Target, a bacterial HTH hxlR-type domain-containing protein: MSEKKKLKQKHPPLKAATMVETIYGCKWSLTVYSLLREGINRPGEMVRSVEGLSTKVLNQCLRKNVDFGILDKKTYHETPPRVEYFVTSFGENFLKILDKIEELNAQIKL

Starting design, an 87-residue minibinder: SNNFSREELLAIIRRLRELFEMFGFYPAVFLASRFEEVVRENPGIPEKSIQSILIDISKLFLESNVPESEEDRRIMEEVRQILEALQ

Folding the sequences together gives this model.
Amino acid sequence: MSEKKKLKQKHPPLKAATMVETIYGCKWSLTVYSLLREGINRPGEMVRSVEGLSTKVLNQCLRKNVDFGILDKKTYHETPPRVEYFVTSFGENFLKILDKIEELNAQIKL
Amino acid sequence: SNNFSREELLAIIRRLRELFEMFGFYPAVFLASRFEEVVRENPGIPEKSIQSILIDISKLFLESNVPESEEDRRIMEEVRQILEALQ
């Protein structure tokens, strides 16, 4: 049985709009990336660190980011179970580029 | 020295977006789409800055993927040619 590949998945042509909504429609994606950079990688800690962030909204945001390859989820079978999220190597490179794009947008306005 | 006009760079952004869509790699489609919006909304962005980010996006795509078909290989080769022209 071959291993599941992460390199490429074919998607319908309209996926760009879904990506926009994932990152900017879910206003918490950028917040999640910032928390991960600070070493806060457990969902419960993320919810407690951000006023107004619910577990339901956070989990939707995390799932979308895992689906697009920016984040990875690791489950540790302890008592109780521990779940942690990490930025993938691809995600680090992707977010660096996105940061540059957004810096250009912000700097030009002033 | 690579001297691309703003209109040529916008055309390159659109072509890269098309190639990424054909390949089915939607994180790169997103970056190209978002960057096109930012460039169009900000006439003052220097062409060198636009060119630098297109180099970064092209490299991300090429480094993140392995071709699985002849179509994938052709797409990756065209992106590689664009990258070489930008550098």

The site was a mostly helical, hydrophobic surface running from target M19, V20 and I23 across F90, F94, I97 and L98 to I101, L104 and I108, with polar K100, E102 and N105 alongside. The binder met it with its second and third helices and nearby loops. All structures here were computed, and every gain, loss or lack of change was likewise an estimate rather than a measurement. Each candidate was built on, and compared with, the best design so far, called the baseline.

Candidate 1, V38→F + D56→Y, scored far below the baseline. In binder helix 2, V38 had rested against target I101 and N105, and the larger phenylalanine met the same partners. In helix 3, D56 had touched target I97 and formed a salt bridge with K100; tyrosine lay against both but had no charge to pair with the lysine. The binder shifted, losing the hydrogen bond from its N42 to target N105, along with contacts from its F30 to target L98 and its S64 to target F90. Crowding and the missing salt bridge were both plausible causes.

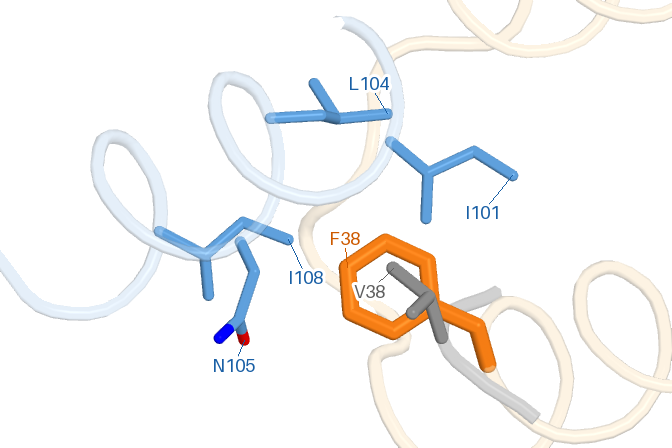
Binder swap V38→F, with the old side chain in gray, the new one in orange and target I101, L104, N105 and I108 in blue. The close-ups each come from a single predicted structure, whose polar contacts are dashed; the text follows the consensus of the predictions, so the two can differ.

Candidate 2, S33→T + I45→L, was predicted to be tolerated. Binder S33, in helix 2, had no lasting partner, whereas threonine, with its extra methyl group, reached target V20. In the loop before helix 3, leucine covered target L104 and I108 as isoleucine had, apparently an even exchange of similar hydrophobic groups. The added contact brought no net gain, and the baseline stayed.

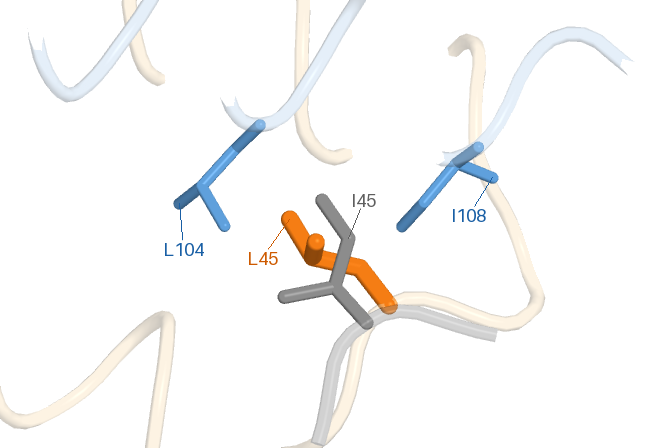
Binder swap I45→L beside target L104 and I108.

With F30→E + F35→Y, candidate 3 had weaker predicted binding. Both positions lay in binder helix 2. F30 had nestled among target M19, V20, I23, Y24, F94 and L98, while glutamate only grazed M19 and V20. Tyrosine at binder position 35 kept target I101 and added L104. Putting a carboxylate in place of a ring against so oily a patch seemed the likelier cost, although the tyrosine could not be cleared.

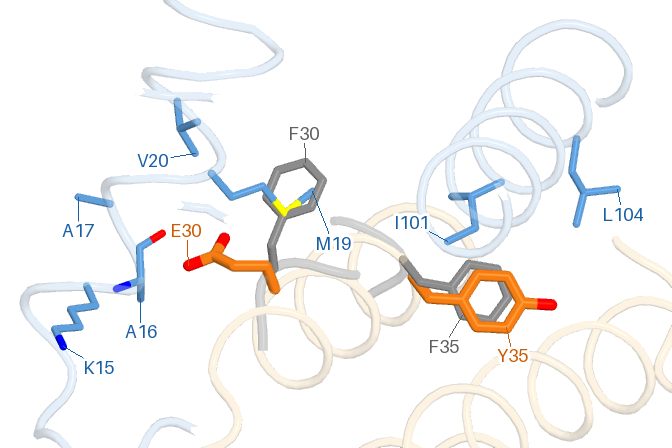
Binder swaps F30→E + F35→Y, with target residues including M19, V20, I101 and L104.

Candidate 4, V29→M + I45→V, scored about level with the baseline. Binder position 29, in helix 2, only brushed target A16 as either valine or methionine. The shorter side chain at loop position 45 still met target L104 but no longer reached I108, suggesting that a smaller hydrophobic group could serve there. Neither swap was kept.

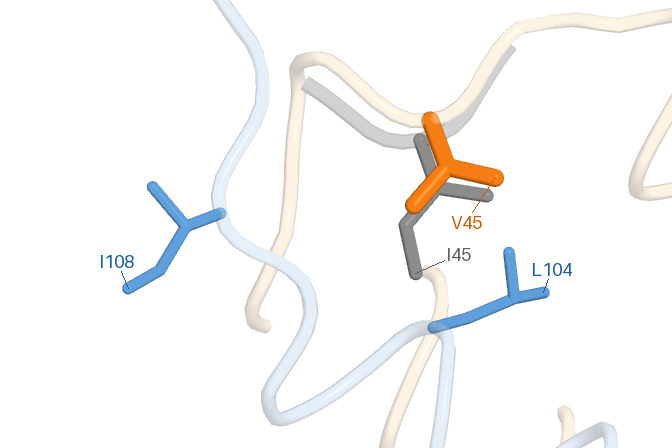
Binder swap I45→V, shown with target L104 and I108.

In candidate 5, F23→I + F30→R left predicted binding about unchanged. Binder position 23, in helix 1, made no steady contact before or after. Arginine at position 30 gave up the ring's broad packing for glancing contacts with target I23, Y33, F68 and F94, and the binder moved on the site. The contacts did not explain why this cost so little. Arginine's long, flexible chain may have offered some nonpolar surface while holding its charge clear. The baseline was retained.

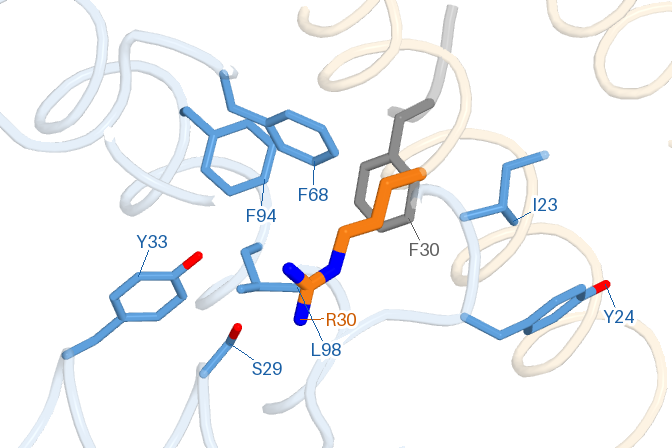
Binder swap F30→R among target residues including I23, Y24, Y33, F68, F94 and L98.

Candidate 6 carried G24→Y + L60→W and was predicted to be neutral. Binder G24, in the loop after helix 1, had skimmed target Q9, and tyrosine found no regular partner. In helix 3, L60 had lain against target F90, F94 and I97; tryptophan kept these and extended to N93. There appeared to be room for a large aromatic group, but the pair offered no advantage and was set aside.

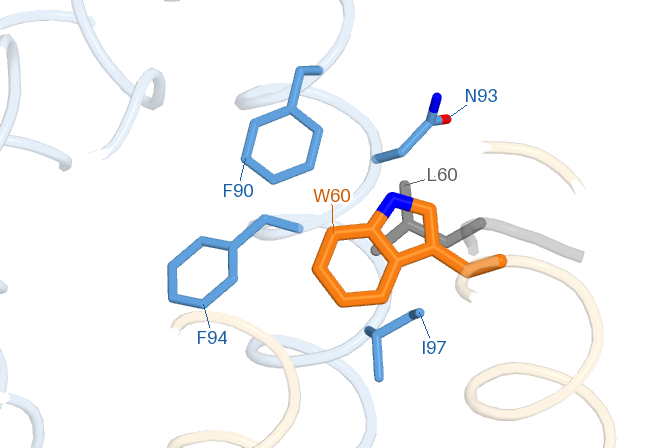
Binder swap L60→W with target F90, N93, F94 and I97.

Candidate 7, F25→Y + F30→Q, was predicted to weaken binding. The binder's loop residue F25 had packed against target F90, which tyrosine hardly reached. Glutamine at position 30 kept target M19 and I23 and picked up F68, but let go of V20, Y24, F94 and L98. The binder was displaced, and its S64 also left target F90. As with glutamate, a polar group on a chain shorter than arginine's may have suited this patch poorly, though looser packing around F90 could have contributed.

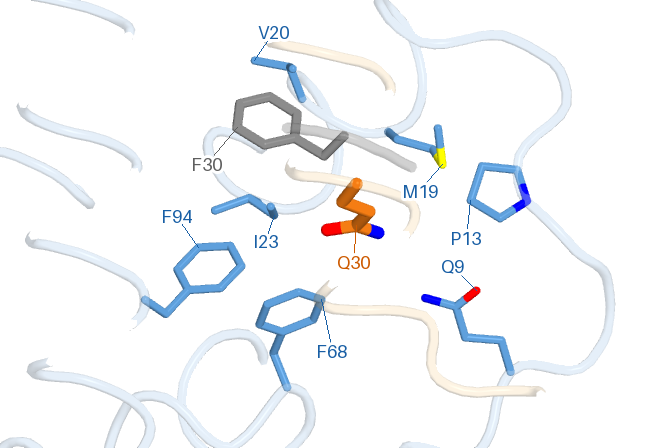
Binder swap F30→Q, with target M19, V20, I23, F68 and F94 among the residues drawn.

The swaps in candidate 8, E21→L + P27→A, were predicted to be tolerated. Leucine in binder helix 1 touched target P13, where glutamate had made no steady contact. Near the start of helix 2, alanine preserved the proline's contacts with target F90 and F94 but lost M19. Either a small nonpolar residue was enough beside those rings, or a gain and a loss cancelled. The starting design remained the baseline.

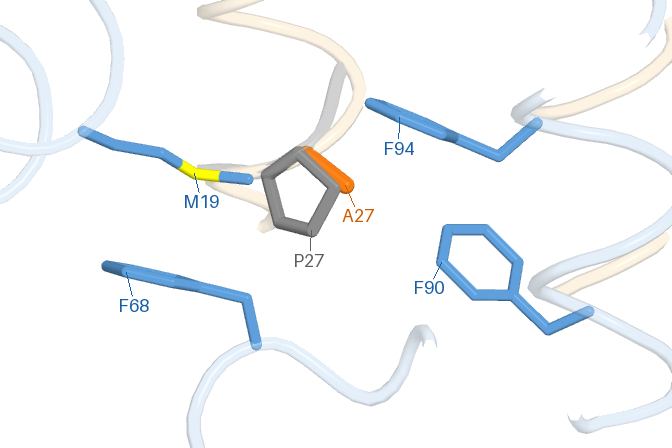
Binder swap P27→A near target M19, F68, F90 and F94.

For candidate 9, F23→M + I45→D, predicted binding was much weaker. Binder position 23 again had no steady partner. Aspartate at position 45 abandoned the isoleucine's contacts with target L104 and I108, and the binder settled differently. Its L31 gained target I101 and its S52 hydrogen-bonded to target K100, but its P27 lost target F90 and its F30 lost target Y24 and F94. Since leucine and valine had been tolerated at position 45, a charge facing this hydrophobic end of the site was the leading suspect, though it was not tested alone.

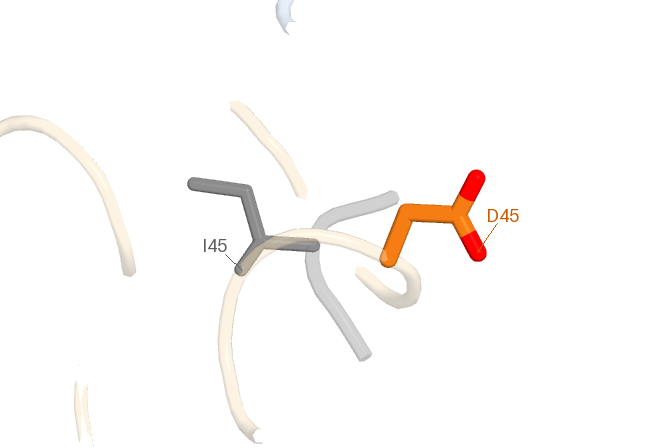
Binder swap I45→D, with the old binder laid onto the new pose and no target residue near enough to draw.

Candidate 10, S49→E + S58→A, scored above the baseline. Both swaps were in binder helix 3. S49 had sat against target L104, which glutamate touched only lightly, and position 58 had no steady target contact in either form, so the contacts did not account for the gain. Glutamate and alanine both favor helices more than serine does, and may have steadied this one. Both swaps were carried into the new baseline.

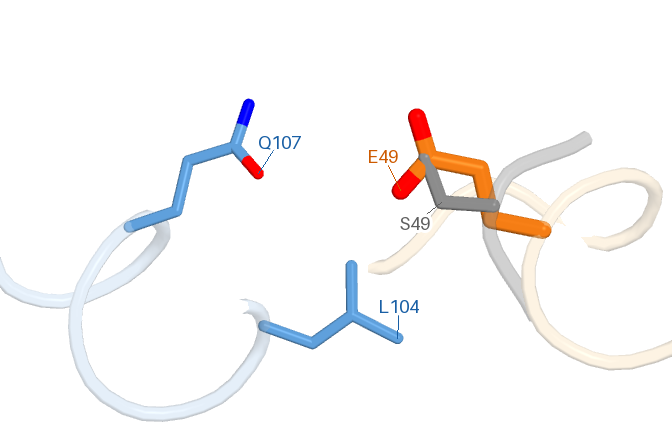
Binder swap S49→E beside target L104 and Q107.

Candidate 11, P27→Q + L60→N, was predicted to destabilize the complex. In the new baseline, binder P27 lay against target F68, F90 and F94. Glutamine kept F90 and F94, added M19 and hydrogen-bonded to the backbone of F68. At binder position 60, asparagine held target F90 and I97 but lost N93 and F94. Binder Y26 also came away from target F68, and binder S64 from target F90. Given the earlier tolerance of alanine at 27 and tryptophan at 60, polar amides in this aromatic region probably cost more than the hydrogen bond returned.

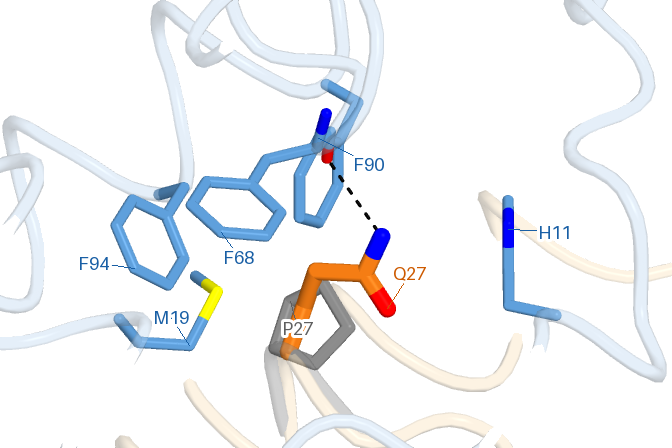
Binder swap P27→Q with target H11, M19, F68, F90 and F94, the old binder overlaid on the new pose.

In candidate 12, F35→M + I57→R was predicted to be severely damaging. Binder F35 had contacted target I101, and binder I57, in helix 3, had contacted target I97. The altered binder could not be placed reliably, so there were no new contacts to read. A long, charged arginine in a hydrophobic stretch of the interface was a reasonable explanation, but its effect could not be separated from the methionine's.

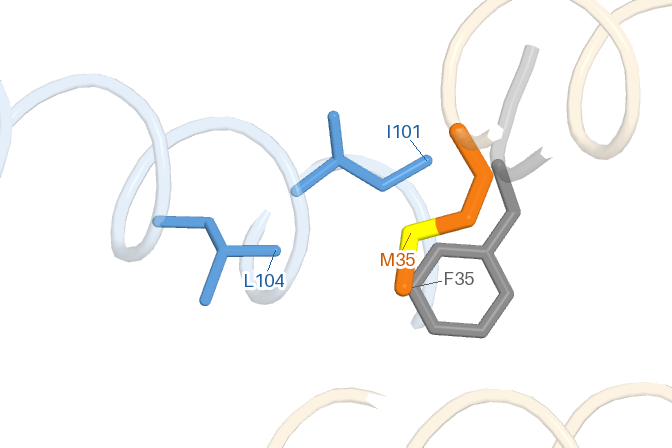
Binder swap F35→M with target I101 and L104.

Candidate 13, F25→W + N42→F, scored below the baseline. Tryptophan at binder position 25 kept target F90 and also reached L7. In the loop after helix 2, binder N42 had hydrogen-bonded to target N105 and leaned on I108; phenylalanine touched both but could not make that bond. Losing the polar pairing may have outweighed the added surface, although the bulk of the tryptophan might also have mattered.

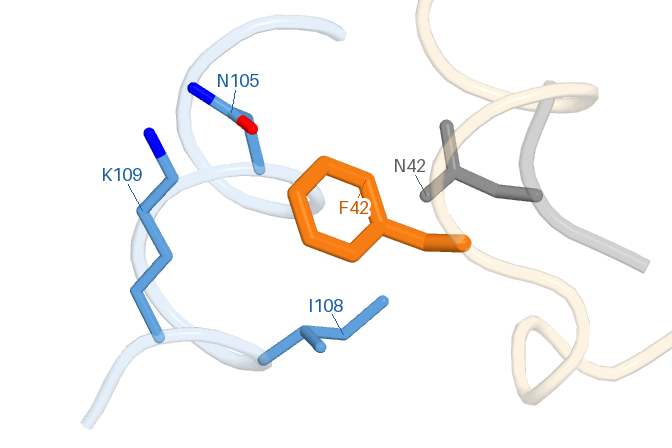
Binder swap N42→F near target N105, I108 and K109.

Candidate 14, A28→M + F35→L, was predicted to strengthen binding. In binder helix 2, A28 had made no steady contact, and the longer methionine reached target F90. Leucine at position 35 maintained the phenylalanine's contact with target I101, and binder R34 gained target A16. Extra hydrophobic cover on F90 was a plausible source of the gain, as was a better fit of the smaller leucine, and neither swap was tested alone. Both joined the baseline.

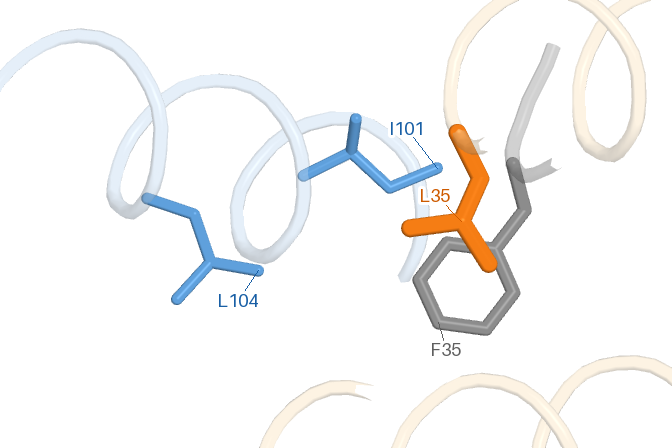
Binder swap F35→L beside target I101 and L104.

With N65→A + E71→R, candidate 15 had weaker predicted binding. Neither binder position, 65 in a loop or 71 in helix 4, had a steady target partner before or after. Even so, binder V29 lost target I23, and binder S33 and R34 both lost target M19. The effect looked indirect, perhaps acting through loop shape or the reversed charge, and local contacts could not explain it.

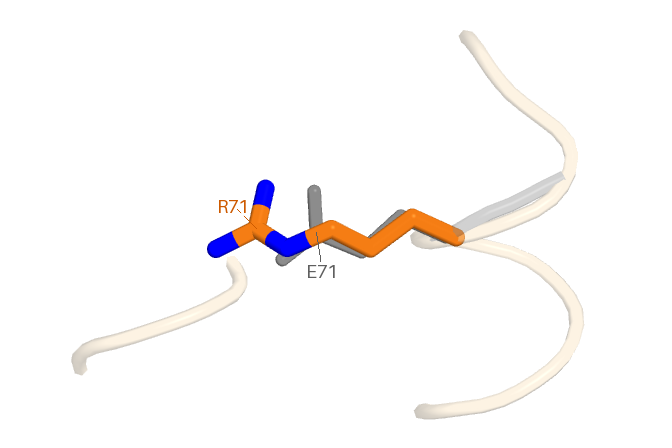
Binder swap E71→R, with the old binder superimposed on the new pose and no target residue within drawing range.

Candidate 16, F25→A + I53→V, made little difference to predicted binding. Alanine removed the contact between binder position 25 and target F90. In helix 3, I53 had spanned target K100, I101 and L104, while valine met only I101. Elsewhere, binder P27 gained target Y24 and binder V38 gained target L104, which may have offset the trimming. The swaps were not kept.

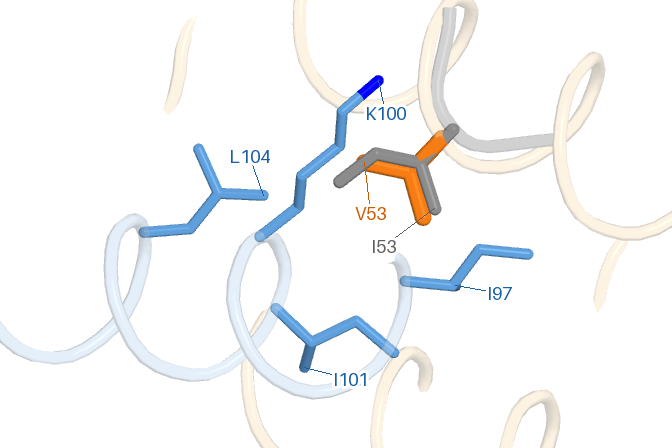
Binder swap I53→V with target I97, K100, I101 and L104.

The best design overall was candidate 14, which scored above the start and carried A28→M + F35→L + S49→E + S58→A, with a confidently predicted interface.

Its sequence: SNNFSREELLAIIRRLRELFEMFGFYPMVFLASRLEEVVRENPGIPEKEIQSILIDIAKLFLESNVPESEEDRRIMEEVRQILEALQ

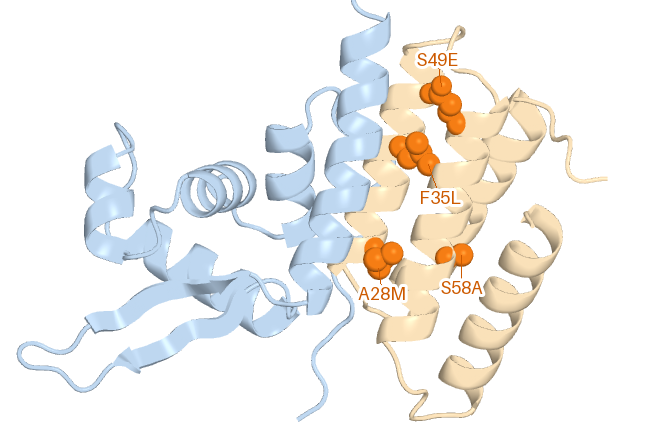
The whole final complex, with the target in pale blue, the binder in pale orange and the side chains that differ from the start as orange spheres.

The predictions favored a continuous hydrophobic face with polar partners along its edge. At one end, binder P27, M28 and L60 gathered around target F90, with P27 and L60 also on F94, while binder F30 spread across target M19, V20, I23, F94 and L98. Binder L31, L35, V38, I53 and I57 covered the stretch around target I97 and I101, and binder I45 closed the far end at target L104 and I108. Nonpolar character appeared to matter more than exact size at several positions: alanine was tolerated at 27, leucine or valine at 45, valine at 53 and tryptophan at 60, and the ring at 25 was dispensable in the pairing tried. At the edge, the favored design kept salt bridges from binder R34 to target E102 and binder D56 to target K100, and the hydrogen bond from binder N42 to target N105. Predicted gains came with helix-favoring residues at 49 and 58, and with methionine at 28 alongside leucine at 35.

The predictions disfavored binders with aspartate at 45, arginine at 57, glutamate or glutamine at 30, or amides at 27 and 60, although the tolerated arginine at 30 showed that charge was not always costly. They also went against candidates that put aromatic rings at 38 and 56, or at 42, where polar pairings were lost, and against the swaps at 65 and 71, which lay off the contact surface. Because every swap was made alongside another, these preferences for single positions remained inferences.